Design review of an antibody Fv against a Methanogenium DUF1922 domain-containing protein

Target sequence: MYIIVRCESCGTFTYIDRFQNWKLCPVCGETMQKSSVRKYLEVENHHDADAVVVELERYLHQNKRTDLTPDETRKLRAEYARRVSSDIH

Starting Fv: VH: EVQLLESGGGLVQPGGSLRLSCAASGFTFSDYYMSWVRQAPGKGLEWVSTIGSQGFLIYDAESVKGRFTISRDNSKNTLYLQMNSLRAEDTAVYYCAKKGDDDDGSDGTLALDPWGQGTLVTVSS VL: QSALTQPRSVSGSPGQSVTISCTGTRSDVGLLDYVSWYQQHPGKAPKVIIYDVTKRPSGVPDRFSGSKSGNTASLTISGLQAEDEADYYCSASDSGIWLFGGGTKVTVL

The predicted pose of the binder on its target:
Amino acid sequence: MYIIVRCESCGTFTYIDRFQNWKLCPVCGETMQKSSVRKYLEVENHHDADAVVVELERYLHQNKRTDLTPDETRKLRAEYARRVSSDIH
Amino acid sequence: EVQLLESGGGLVQPGGSLRLSCAASGFTFSDYYMSWVRQAPGKGLEWVSTIGSQGFLIYDAESVKGRFTISRDNSKNTLYLQMNSLRAEDTAVYYCAKKGDDDDGSDGTLALDPWGQGTLVTVSS
Amino acid sequence: QSALTQPRSVSGSPGQSVTISCTGTRSDVGLLDYVSWYQQHPGKAPKVIIYDVTKRPSGVPDRFSGSKSGNTASLTISGLQAEDEADYYCSASDSGIWLFGGGTKVTVL
Repeated sequence: MYIIVRCESCGTFTYIDRFQNWKLCPVCGETMQKSSVRKYLEVENHHDADAVVVELERYLHQNKRTDLTPDETRKLRAEYARRVSSDIH
Repeated sequence: EVQLLESGGGLVQPGGSLRLSCAASGFTFSDYYMSWVRQAPGKGLEWVSTIGSQGFLIYDAESVKGRFTISRDNSKNTLYLQMNSLRAEDTAVYYCAKKGDDDDGSDGTLALDPWGQGTLVTVSS
Repeated sequence: QSALTQPRSVSGSPGQSVTISCTGTRSDVGLLDYVSWYQQHPGKAPKVIIYDVTKRPSGVPDRFSGSKSGNTASLTISGLQAEDEADYYCSASDSGIWLFGGGTKVTVL
């Protein structure tokens, strides 16, 4: 289980393992505390985490935006849940 | 050169289902948001659905929400539109379209470029 | 239904200029500085001719120009030619959602 998060200092998307309490940002080196960082999505494995990070970075860059809306975050979570259910079948 | 080729259109009865495909070539398909846009005979353009580069962000027009499902297979460079519970008002040419590139080498613009040739869906009893 | 309002048709003689308006609410056009314009000839797919309000893709003649003022975007075709006879659509994007105008038929007299 991984949690998609965003560095509060430089804005990059990354992820934290469910059992980590903190992580250094891979871009700027600032400490990210799991208890305080904004959380976007929980994913089952590392490959899903990488794919989500790639899409979010591309989406915001290509649309000239700085963050997801609450509605978009809800849509992201719903779509991942649907994908996990389909893979089980 | 970027190419988009739609297929899967045809004649279907109201309440029926149809699946459209769009074969993509000439660009890194997995980097781009893709959209479906439709045009009823003699009418204007209507946006249908958009899917993110890895398929996690999906947007549907209210007129098709719950009936149409956009999807993609990045290993096959193919975009799909599953259309269920079809109605007469869904009769249109369906275009696959790519989010465009900026001339300065940016990843994209807020425009659709290029478009495929379209595939006709006719919903008639 | 169209969220952006365009005139149904405009016409001009060869060599003249025509202007097509695209009017929306302030949130559609005035806040979204990425209006695009598409040209569509009969039986063909649309082709982008203006993006980001004023920019032309490579290969689009410089007689096509775009502008915006308030809640209205405009496409101007100067030096009108026979091949410019087509339908023209404006579009605004809100992050994965695309809005289109109703389209304008340009007739070359």

The site was a mostly helical surface of the DUF1922 protein. In the starting model, heavy chain (HC) CDR-H2 lay across target Glu55 and Tyr59, while CDR-H3 and the light chain (LC) met the stretch from His61 to Arg65. Numbering is sequential along each chain, and residues without an HC or LC label belong to the target.

All structures and binding outcomes were computed, and none was measured in the lab. Each mutant was compared with the template, meaning the best design up to that point.

Following HC Q54N and F56W, predicted binding was severely impaired. HC Gln54 had rested on Ala51 and Glu55, and HC Phe56 among Ala51, Val52, Glu55, Leu76, Tyr80 and Arg83. The mutant could not be placed reliably, so the effects of the shorter amide and larger ring could not be traced.

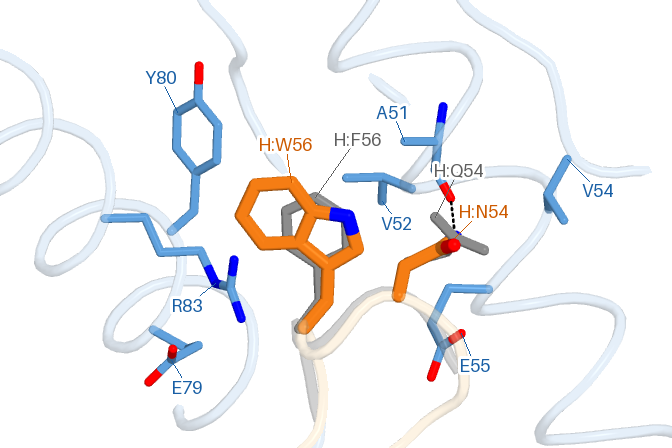
HC F56W and Q54N near Ala51, Glu55 and Tyr80, with old side chains gray, new ones orange and target residues blue. These views use one predicted model apiece and draw its polar contacts as dashes; a bond that most other predictions lack is treated as absent in the text.

The HC G55W and LC D52Q changes badly hurt modelled binding. HC Gly55 had made backbone hydrogen bonds with Glu55 and Arg83, whereas LC Asp52 only grazed Lys64. No dependable pose emerged, perhaps because such a close backbone approach left little room for a side chain.

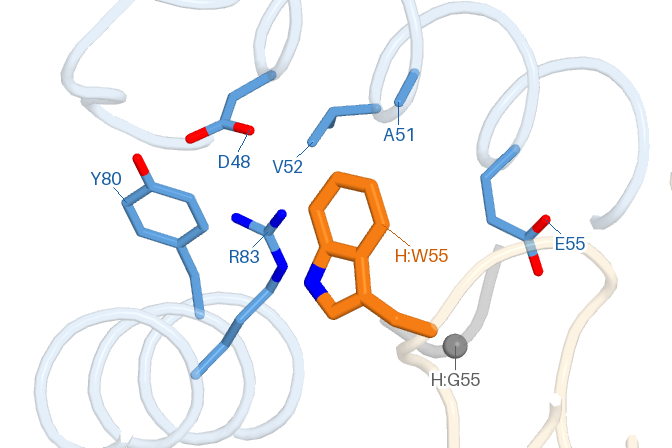
HC G55W beside Val52, Glu55 and Arg83.

Together, HC L57I and G108P pushed predicted binding upward, and this mutant became the template. HC Ile57 gave up Leu76 but retained the backbone bond to Glu55 and the packing against Glu55 and Tyr59. HC Pro108 settled against His61 and Gln62, where glycine had only brushed Gln62. Proline may have added surface and stiffened the loop, although neither change was tested alone.

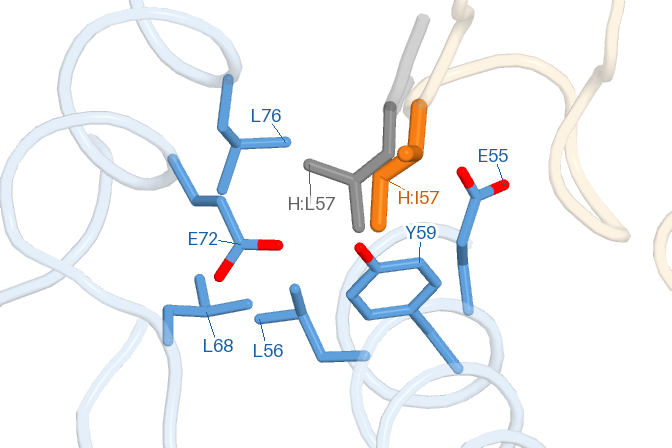
HC L57I near Glu55, Tyr59 and Leu76.

Following HC Q54V and LC S95W, computed binding fell sharply. HC Gln54 had lain against Ala51, Val54 and Glu55, and LC Ser95 had touched Tyr59 and Asn63 while hydrogen bonding to Arg65. With no trustworthy pose, crowding by the tryptophan remained only a possible cause.

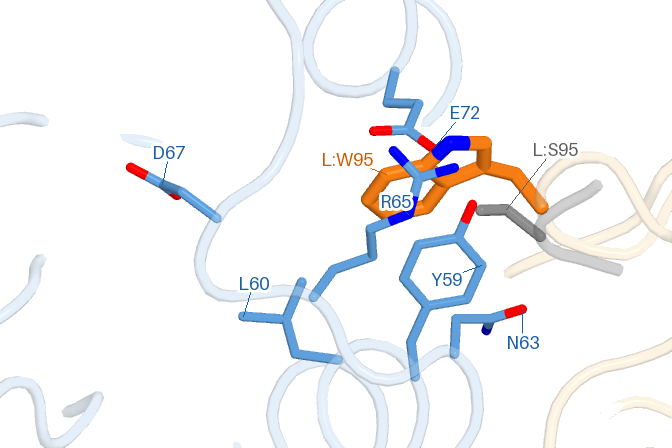
LC S95W among Tyr59, Asn63 and Arg65.

The HC Y33I, HC S106R and LC S93E changes helped predicted binding and were carried into the template. HC Tyr33 had contacted Gln62 and hydrogen bonded to Asn63; isoleucine instead packed against Tyr59 and Gln62, with a backbone bond to Gln62. HC Arg106 just reached His61, and LC Glu93, like the serine, skimmed Asn63. HC Ser53 gained a backbone bond to Glu55, and HC Asp31 traded its Arg58 salt bridge and packing for a backbone bond. The smaller HC residue 33 may have let the loops seat more closely, but its effect was not isolated.

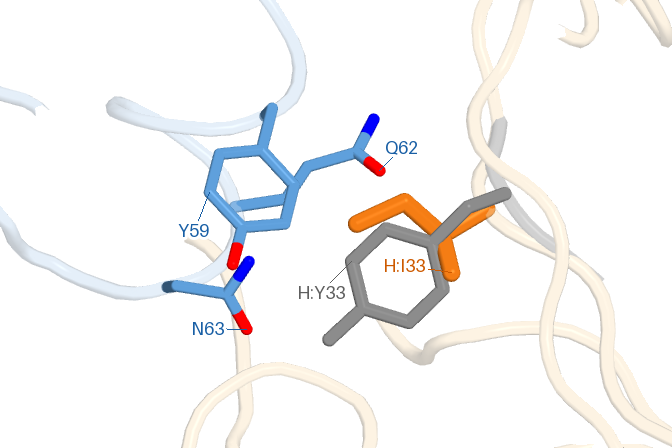
HC Y33I beside Tyr59, Gln62 and Asn63.

HC Y32T with Q54E pushed modelled binding downward. HC Thr32 lost the tyrosine's faint contact with Arg58 and Gln62, and HC Ile33 lost its backbone bond to Gln62. HC Glu54 kept its backbone bonds but left Val54, and its charge may have been unwelcome beside Glu55.

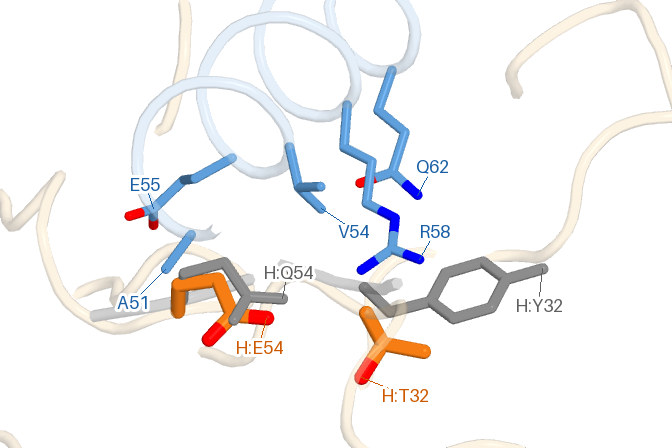
HC Q54E and Y32T near Val54, Glu55 and Arg58.

Following HC D31S, G52K and G55S, the complex showed greatly impaired predicted binding. HC Asp31 had formed backbone bonds with Arg58 and Gln62, while both glycines sat by Glu55. The model found no reliable arrangement, possibly because the added side chains kept CDR-H2 off the helix.

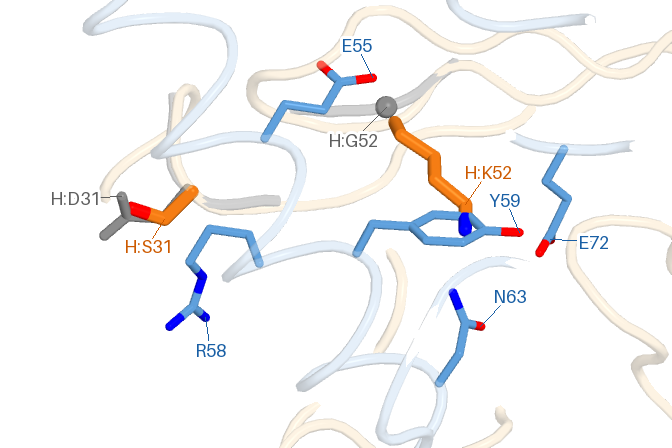
HC D31S and G52K laid onto the template's pose, near Glu55, Arg58 and Tyr59.

The HC I33W and LC E93Y changes hurt computed binding severely. HC Trp33 still touched Tyr59 but lost the isoleucine's hold on Gln62, and the backbone bonds from HC Asp31 to Gln62 and HC Ser53 to Glu55 disappeared. LC Tyr93 turned a marginal contact with Asn63 into a hydrogen bond, apparently too little to compensate.

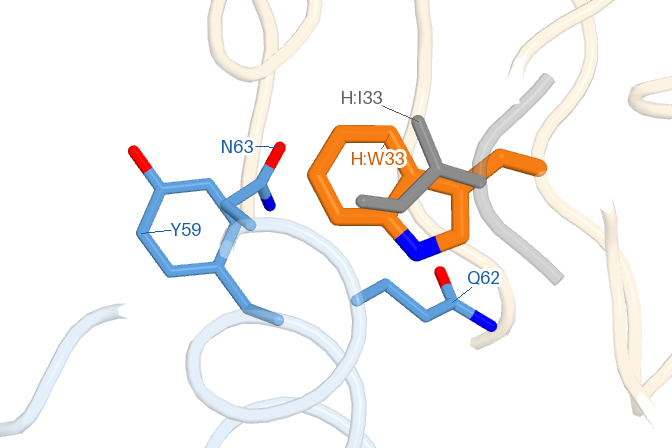
HC I33W beside Tyr59, Gln62 and Asn63.

Together, HC D31E, K99Y and T109V moved predicted binding downward. HC Lys99 had hydrogen bonded to Asn63 and the Gln62 backbone, whereas tyrosine merely leaned on Gln62. A flexible amine probably suited this polar helix end better. HC Glu31 also lost the backbone bond to Gln62, and HC Val109 lost the threonine's light touch there.

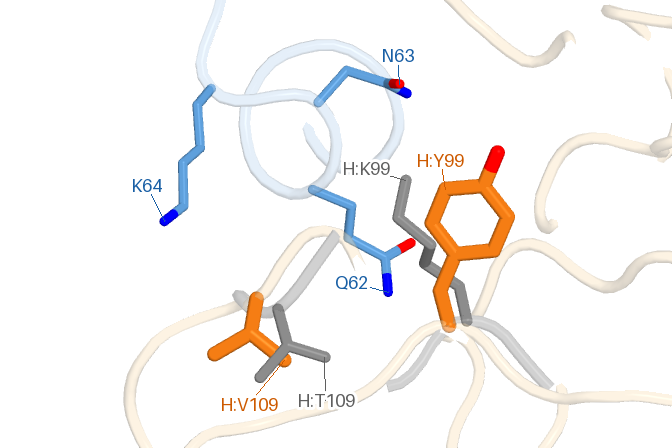
HC K99Y and T109V near Gln62, Asn63 and Lys64.

Following HC G52K and G55T, modelled binding was far weaker. HC Gly52 had skimmed Glu55 and HC Gly55 had made a backbone bond to it. Again no credible pose formed, suggesting that at least one of these positions needed to stay glycine.

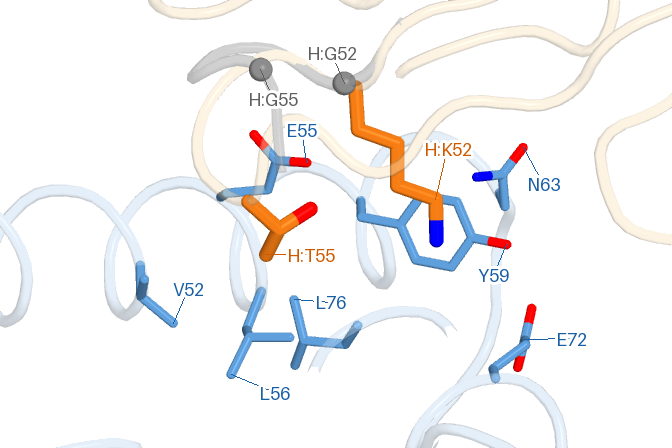
HC G52K and G55T laid onto the template's pose, near Val52, Glu55 and Tyr59.

The HC K99Q, HC T109I and LC S95G changes hurt predicted binding. HC Gln99 lost the lysine's bonds to Gln62 and Asn63, and HC Ile109 made no lasting contact. LC Gly95, lacking a hydroxyl, no longer hydrogen bonded to Arg65. The template's salt bridge from LC Asp52 to Lys64 also went, so the loss seemed spread over several polar contacts.

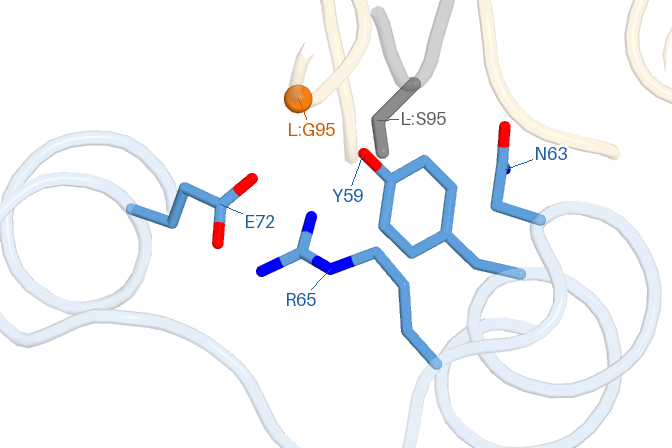
LC S95G among Tyr59, Asn63, Arg65 and Glu72.

HC I33D, I57F and P108G drove computed binding steeply downward. HC Asp33 lost the packing against Tyr59 and scarcely reached Gln62, and HC Gly108 let go of His61, Gln62 and Lys64. HC Phe57 added contacts with Leu56 and Leu68, which apparently could not offset the packing lost elsewhere.

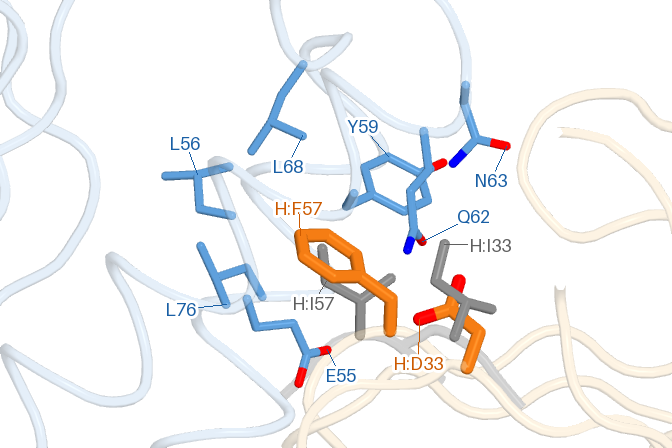
HC I57F and I33D near Leu56, Tyr59, Gln62 and Leu68.

Following HC K99Q and LC S95I, predicted binding was greatly impaired. HC Gln99 kept the bond to the Gln62 backbone but not to Asn63. LC Ile95 lay against Thr69 instead of Tyr59, Asn63 and Arg65, consistent with a hydrophobic side chain fitting poorly in the serine's polar niche.

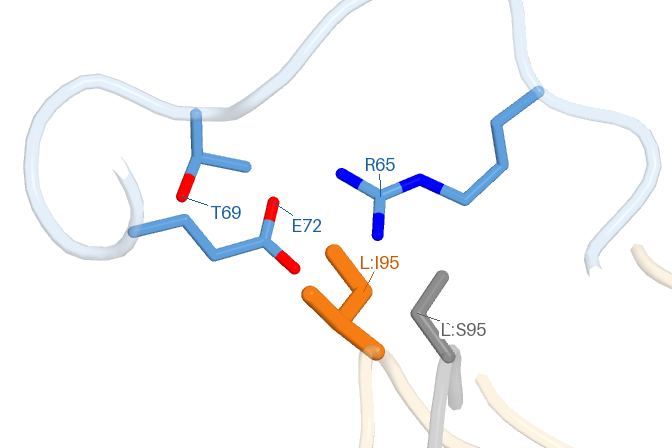
LC S95I near Arg65, Thr69 and Glu72, with the template laid onto the mutant's pose.

The HC F56K and LC S95Q changes badly hurt modelled binding. HC Lys56 formed a salt bridge with Asp48 but abandoned the ring's contacts with Ala51, Tyr80 and Arg83. LC Gln95 bonded to Thr69 rather than Arg65, and the pose shifted. The new polar contacts seemed poor substitutes for the old fit.

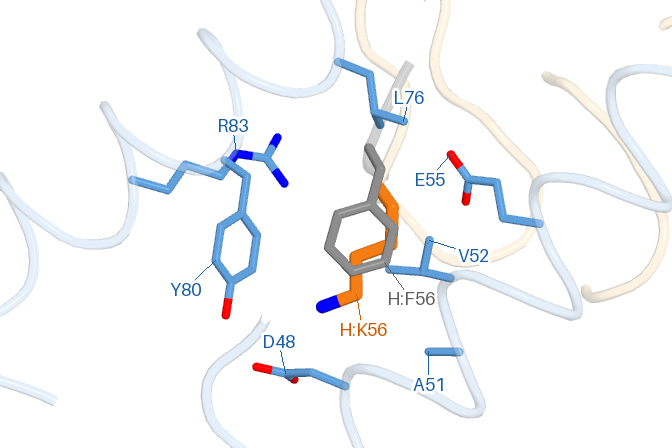
HC F56K among Asp48, Val52, Tyr80 and Arg83.

Together, HC S53N, F56Y and P108R pushed predicted binding far down. HC Asn53 exchanged the backbone bond to Glu55 for contact with Arg58, and HC Arg108 only grazed Lys64 in place of the proline's broad packing. HC Tyr56 kept the phenylalanine's partners, so the contacts did not show whether its hydroxyl did harm.

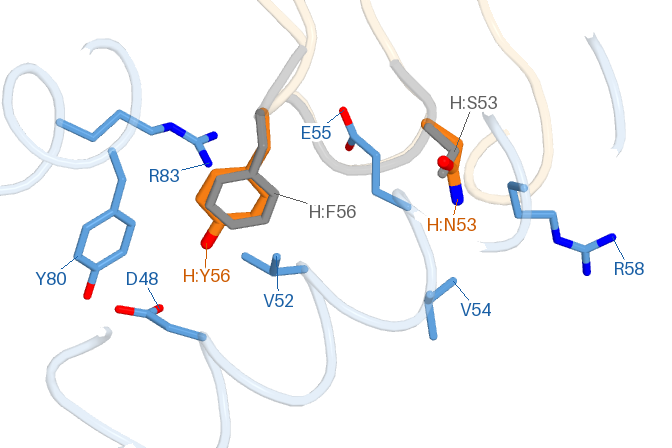
HC F56Y and S53N near Glu55, Arg58 and Tyr80.

Following HC F56R and Y59T, computed binding dropped sharply. Both aromatic rings had engaged the target: HC Phe56 around Val52 and Tyr80, and HC Tyr59 through packing against target Tyr59 and hydrogen bonds to it and Glu72. The mutant's placement was too uncertain to reveal new contacts.

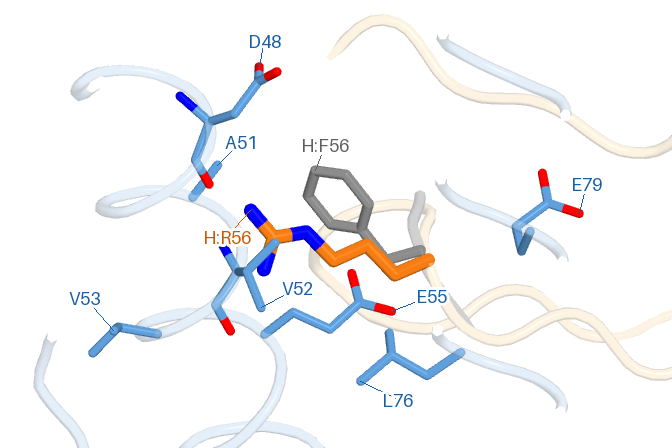
HC F56R laid onto the template's pose, near Val52, Glu55 and Glu79.

The HC F56R and LC D52E changes severely hurt predicted binding. They put a charge in the phenylalanine's largely nonpolar seat and lengthened the acid that had paired with Lys64. No reliable pose resulted. Loss of the ring was the likelier cause, though only by inference.

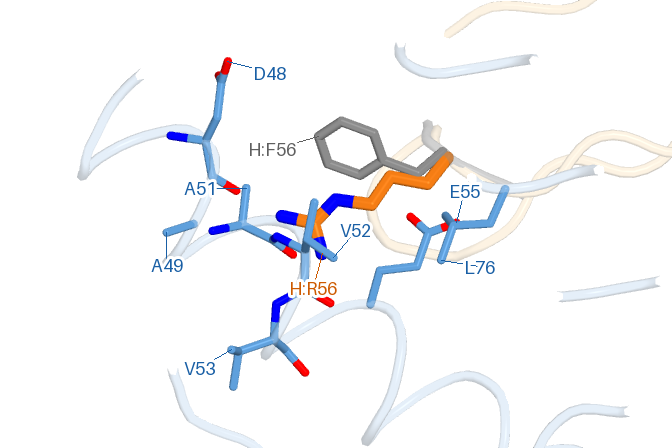
HC F56R laid onto the template's pose, near Asp48, Ala51 and Val52.

The best design carried HC Y33I, L57I, S106R and G108P with LC S93E. It had a confidently modelled interface and was predicted to bind far better than the starting Fv.

Final Fv: VH: EVQLLESGGGLVQPGGSLRLSCAASGFTFSDYIMSWVRQAPGKGLEWVSTIGSQGFIIYDAESVKGRFTISRDNSKNTLYLQMNSLRAEDTAVYYCAKKGDDDDGRDPTLALDPWGQGTLVTVSS VL: QSALTQPRSVSGSPGQSVTISCTGTRSDVGLLDYVSWYQQHPGKAPKVIIYDVTKRPSGVPDRFSGSKSGNTASLTISGLQAEDEADYYCSAEDSGIWLFGGGTKVTVL

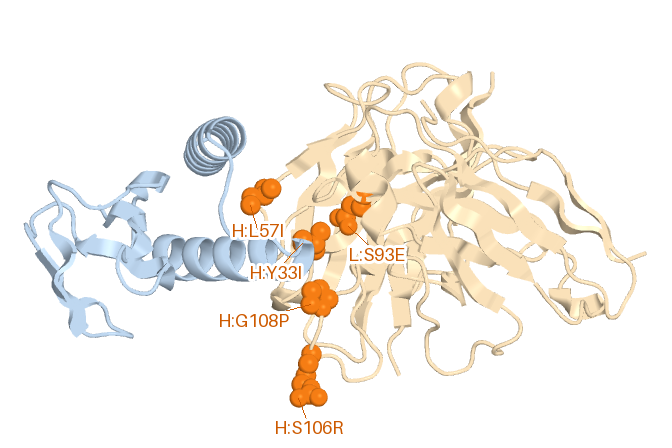
The final complex, with the target pale blue, the binder pale orange and side chains that differ from the start as orange spheres.

Because every mutant combined changes, the preferences at single positions were inferred. The predictions favored a CDR-H2 held close to Glu55 by backbone bonds from HC residues 53 to 57, with glycines at HC 52 and 55, glutamine at HC 54, and HC Phe56 against Ala51, Val52, Tyr80 and Arg83. Around target Tyr59 they favored medium-sized aliphatic side chains at HC 33 and 57, plus the hydrogen-bonding ring of HC Tyr59.

From His61 to Arg65, they favored compact packing from HC Pro108 and polar partners of the appropriate length: HC Lys99 for Gln62 and Asn63, LC Asp52 for Lys64, and LC Ser95 for Arg65. They argued against side chains at the two glycines, charge at HC 56, a large ring or an acid at HC 33, and replacing HC Lys99 or LC Ser95, even when the substitute found a new contact.